# Shaping a minibinder against SsrA-binding protein

SsrA-binding protein partners tmRNA in rescuing stalled bacterial ribosomes. The site considered here spans a patch of strands, the neighbouring loops and a helix near the C terminus.

Target sequence: MTFRLIAENRKARFNYEIIEKIEAGIVLQGTEVKSIRAGKMTLADSYAVVNREELYWLNGQIAHYEHGNIHNHEPFRSRKLLLRHKEISRLIGLVKEKGLSIIPLRAYWKGSKVKLELGIAKGKKLYDKRATTKERDWQREKQRILKTNH

Starting binder: MSEEEKEREFYKILKRIMELAEKVAPSKRQKKYIKKLEKRLRERYRKGELTRKPYEEFFKEMAKIFRRSGNQELEFEFAEAYEELYKVVFGELE

The predicted pose of the binder on its target:
């Protein structure tokens, strides 16, 4: 079975230490599948969370399908991830016990189905001046938002 | 849905989002920022100027705050509320 890359989360290396990888399916709407075929899937700054013993992909973007004007999807909607029950139970334990994050690393076609490669990850420490720089960037960004409104 | 119903639903859902934000106990600095983000979103909506870009910027800034909390239940509730708000602002085709 061949696979073809759709998207890659290039920021993940800088923000996380990847401890383990696991493959998941994803519940998609028809317009989302069509948008993905056009290359309109973004993984950056997205993540997975546990809710009621299920795993959901949050903050992921699949852009509107240009020809889907009747039943087009919401680009950032939460999407259920498909894993074996045993795998979900283990991930719940890792998140709860170790404070680990679940981050999509890659999306690809595996046959006719879209799959996500998930990384079980620990956030990298920021002990130095970079935290101060992020603070100033944060303040600058806030000022841009305030200026736009006024 | 009529325009008046959309407006009521917009403010109702936005109020819910702000209530969820209080549950994550943001710092004084974050509370001030969150109120400014909410005010800017409301003003753009009121003026008929709320396009997708500023709407998505609101989502991303709020999402960072919920993500930082580490409360996965509240992160999910925020995502659900935001999706509902999106449908009110940009609609679904009938």

All structures and effects on binding described here come from computation, not experiment. Each mutant is built from, and compared with, the working design, meaning the best one so far.

## Facing the target's strands

What happens when binder Arg67 changes to Lys and Leu93 to Glu? Computed binding goes down sharply. Arg67 lies against target Tyr47, while Leu93 only grazes target Ile70. Lysine keeps the charge but lacks the flat guanidinium group that suits an aromatic ring. That may matter, but the mutant cannot be placed reliably, so its contacts are unknown.

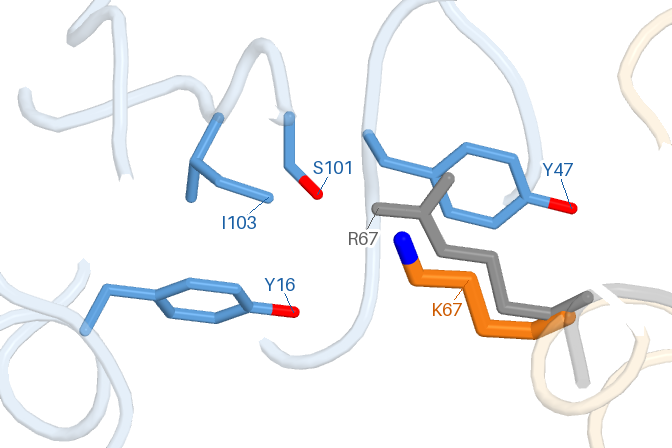
Binder Arg67 to Lys near target Tyr16 and Tyr47, with the old side chain gray, the new one orange and target residues blue. Only one of the repeated predictions is pictured each time, with dashes for its possible hydrogen bonds; the discussion ignores those that don't recur across predictions.

How does the binder fare with Lys60 to Ile and Phe76 to Trp? Computed binding falls a long way. Binder Lys60 rests on the target's own Phe76, and binder Phe76 on target Asn51 and Tyr56. Tryptophan may be too bulky there, though no dependable pose emerges and either substitution could be responsible.

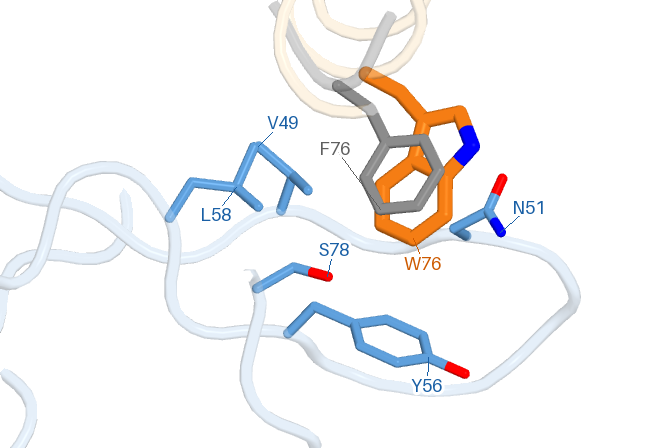
Binder Phe76 to Trp beside target Asn51 and Tyr56.

What about binder Glu75 to Leu with Ala79 to Met? Computed binding goes down. Glu75 meets target Val49, and Ala79 just reaches target Leu58. Hydrophobic replacements look compatible with those neighbours, but their shapes may not fit; the mutant's placement is uncertain.

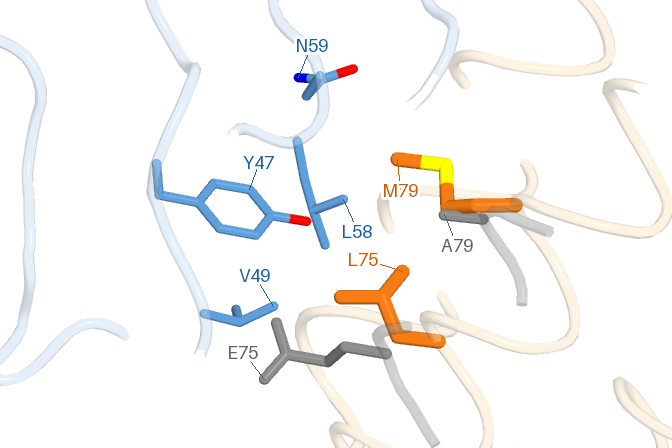
Binder Glu75 to Leu and Ala79 to Met near target Val49 and Leu58.

What follows from binder Lys28 to Arg and Ala79 to Thr? Computed binding goes up, and both substitutions enter the working design. Position 28 has no lasting contact either way. Threonine, compact and bearing both a methyl and a hydroxyl, settles against target Leu58 and Ser78, while binder Glu80 gains a hydrogen bond to that serine. These gains plausibly outweigh the contacts lost from binder Arg40 to target Leu146 and from binder Phe59 to target Asn59.

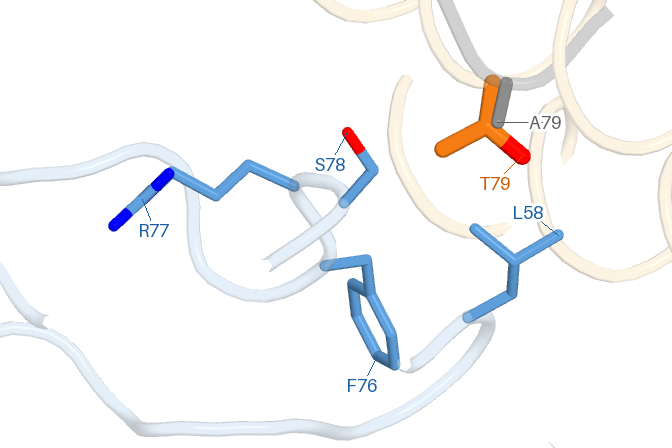
Binder Ala79 to Thr beside target Leu58 and Ser78.

## From the target's helix to Tyr47

Where do binder Arg29 to Lys and Glu80 to Val lead? Computed binding drops steeply. Arg29 forms a salt bridge with target Glu135, and Glu80 hydrogen-bonds to target Ser78; neither replacement holds a contact. Binder Arg68 and Glu83 take over those respective partners, apparently without compensating.

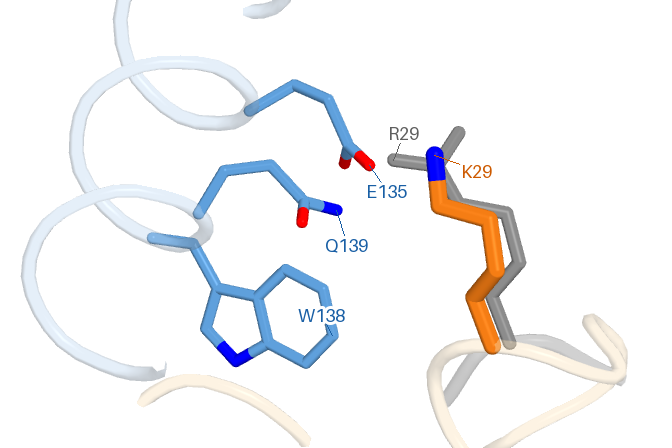
Binder Arg29 to Lys near target Glu135 and Trp138.

What is the effect of binder Phe59 to Ala with Arg67 to Leu? Computed binding goes far down. The substitutions remove the ring that meets target Phe76 and the arginine that meets target Tyr47. Losing either could be costly, but there is no trustworthy model of the new complex.

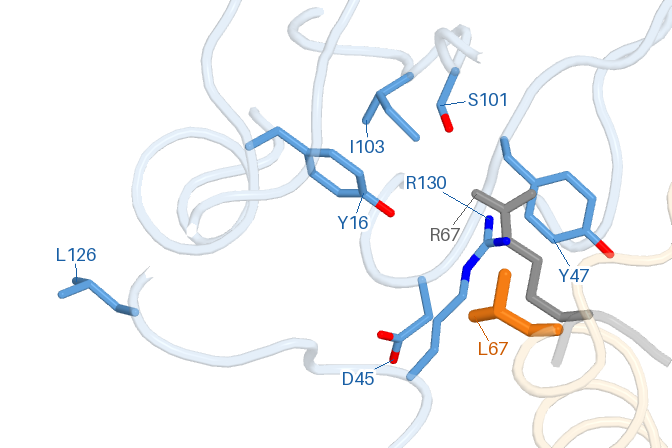
Binder Arg67 to Leu near target Asp45, Tyr47 and Ile103.

And binder Arg67 to Gln with Phe76 to His? Computed binding again falls heavily. Glutamine offers target Tyr47 a shorter, uncharged partner, and histidine offers target Asn51 and Tyr56 a smaller, more polar ring. Both may pack less well, although the pose is unresolved.

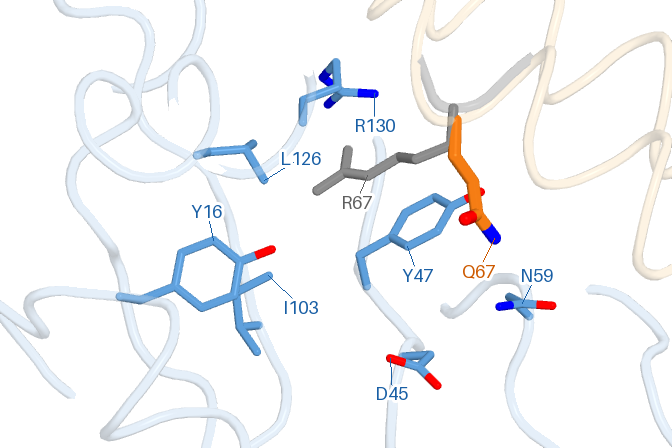
Binder Arg67 to Gln, laid onto the earlier design's pose, near target Asp45 and Tyr47.

## Along the target's loops

How do binder Lys31 to Ala and Gly91 to Lys perform? Computed binding rises, and the working design takes both. Position 31 makes no steady contact before or after, while Lys91 brushes target His71 and Asn72, which glycine did not. Such light contact explains little. Alanine's preference for helices might contribute.

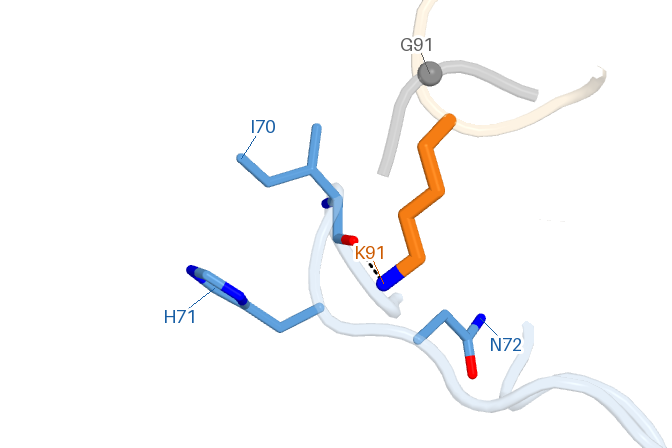
Binder Gly91 to Lys near target Ile70, His71 and Asn72.

What comes of binder Phe59 to Lys and Glu61 to Asp? The result is a large fall in computed binding. In the working design, Phe59 again touches both target Asn59 and Phe76. Lysine keeps only the latter contact, and binder Lys60 loses its own contact with that ring. Asp61 gives up a faint touch on target Trp138. Poorer packing against the loops is a plausible cause.

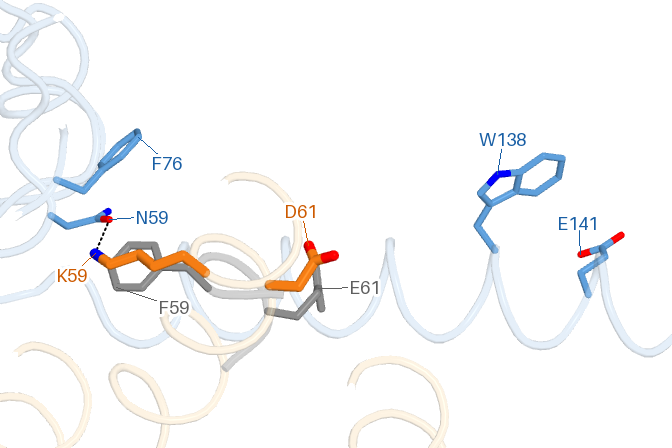
Binder Phe59 to Lys and Glu61 to Asp with target Asn59, Phe76, Trp138 and Glu141.

What if binder Phe59 changes to Tyr and Glu83 to Lys? Computed binding goes down. Tyrosine preserves the ring's packing and adds hydrogen bonds to the side chain and backbone of target Asn59. Position 83 still lies against target Arg77, but now shares its positive charge. Repulsion, or the cost of burying a hydroxyl, may outweigh the new bonds.

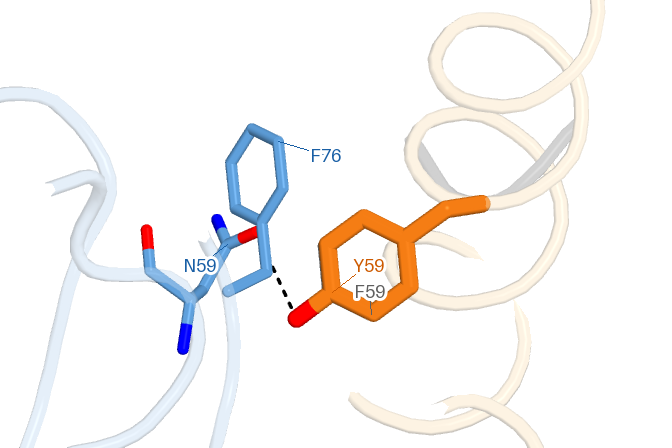
Binder Phe59 to Tyr beside target Asn59 and Phe76.

## The binder's second and fourth helices

How does the binder respond to Leu37 to Lys and Glu75 to Arg? Computed binding goes down markedly. Leu37 has no stable target contact, whereas Glu75 now packs against and hydrogen-bonds to target Tyr47. Arginine may break that pairing, or lysine may disturb the binder's fold. No reliable pose is available to distinguish these possibilities.

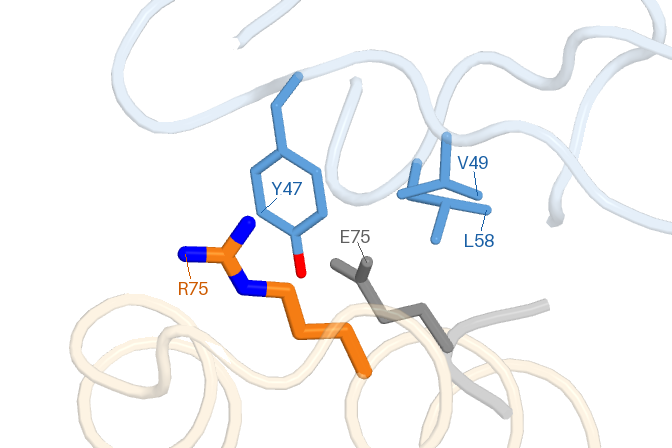
Binder Glu75 to Arg near target Tyr47, Val49 and Leu58.

What do binder Tyr33 to Glu and Phe76 to Arg bring? They send computed binding far down. Tyr33 lies across target Trp138, Lys142 and Ile145, and binder Phe76 against target Asn51 and Tyr56. Flexible, charged side chains probably replace these rings poorly, though their contacts cannot be established.

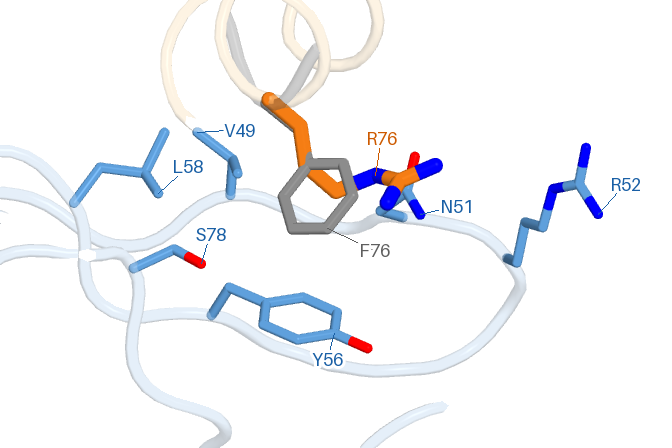
Binder Phe76 to Arg, overlaid on the earlier design's pose, near target Asn51 and Tyr56.

What about binder Phe76 to Ala with Glu80 to Asn? Computed binding drops sharply. Alanine cannot fill the ring's place against target Asn51 and Tyr56, and asparagine may not reproduce glutamate's hydrogen bond to target Ser78. With the mutant's placement in doubt, both explanations remain tentative.

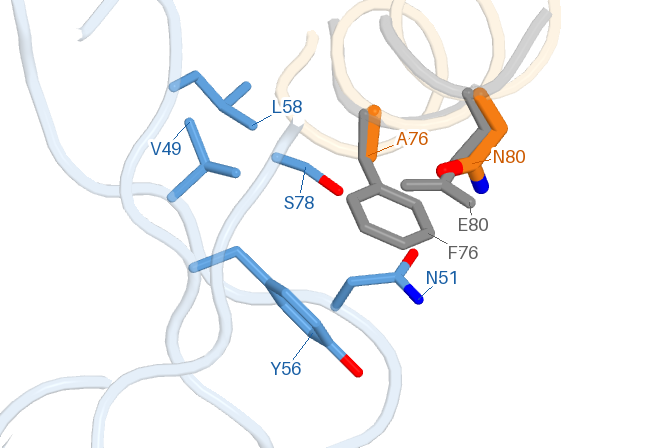
Binder Phe76 to Ala and Glu80 to Asn, laid onto the earlier design's pose, near target Tyr56 and Ser78.

Which way do binder Tyr33 to Lys and Thr79 to Lys move computed binding? Down, by a wide margin. One removes the ring beside target Trp138; the other puts a long, charged chain where threonine fits against target Leu58 and Ser78. Lost packing or crowding could be responsible, but no convincing pose emerges.

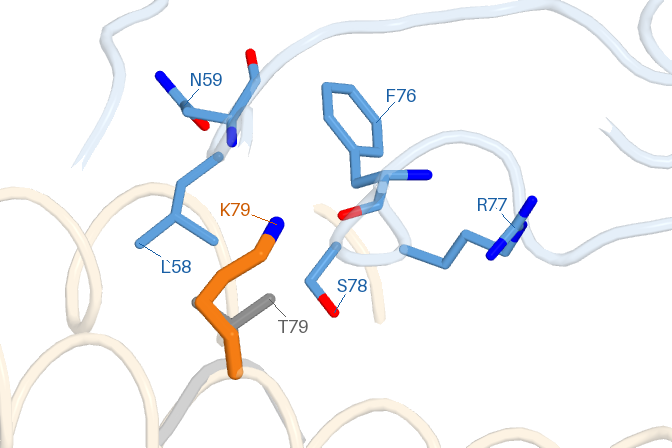
Binder Thr79 to Lys, overlaid on the earlier design's pose, near target Leu58 and Ser78.

What happens with binder Pro26 to Lys and Glu83 to Ser? Computed binding goes up sharply, and both are kept. Loop position 26 has no steady target contact in either form. Position 83 trades packing on target Arg77 for a hydrogen bond to target Glu74, which loses its hydrogen bond to binder Tyr82. A small, neutral donor may suit this acidic neighbour better than glutamate does, though removing the proline could also matter. Binder Tyr86 gains contact with target Pro75, but also does so in some poorer mutants.

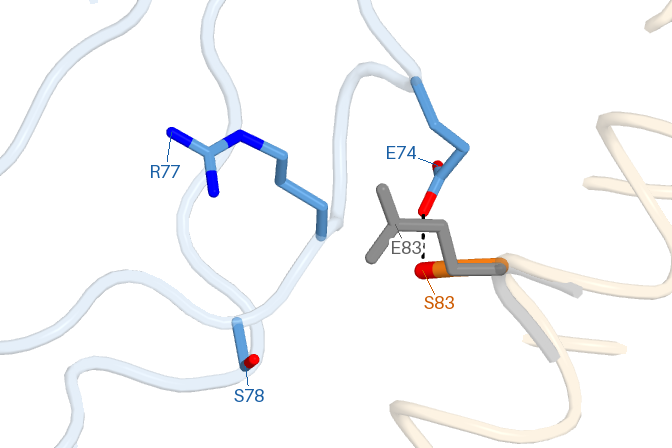
Binder Glu83 to Ser near target Glu74, Arg77 and Ser78.

## The whole interface

The best design overall combines Pro26 to Lys, Lys28 to Arg, Lys31 to Ala, Ala79 to Thr, Glu83 to Ser and Gly91 to Lys. Its computed binding is far above the starting binder's, and its interface is predicted with confidence.

Final binder: MSEEEKEREFYKILKRIMELAEKVAKSRRQAKYIKKLEKRLRERYRKGELTRKPYEEFFKEMAKIFRRSGNQELEFEFTEAYSELYKVVFKELE

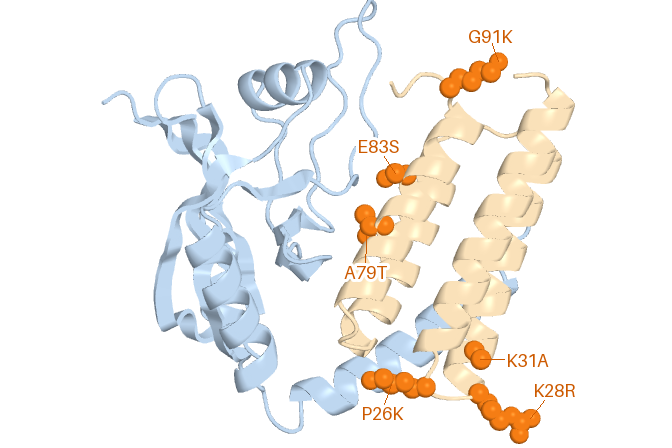
The final complex, with the target pale blue, the binder pale orange and side chains that differ from the start as orange spheres.

Because the substitutions come in pairs, preferences at single positions are inferences. The predictions favor keeping the binder's aromatic contacts: Tyr33 against target Trp138 and Lys142, Phe59 against target Asn59 and Phe76, and binder Phe76 against target Asn51 and Tyr56. They also favor binder Arg29 opposite target Glu135, binder Arg67 and Glu75 at target Tyr47, and binder Glu80 at target Ser78. Small hydroxyl-bearing side chains appear to suit binder positions 79 and 83, facing target Leu58 and Glu74 respectively.

On the binder, the predictions argue against replacing the interface rings or Arg29 and Arg67, even conservatively, against long side chains at position 79, and against positive charge at positions 75 and 83.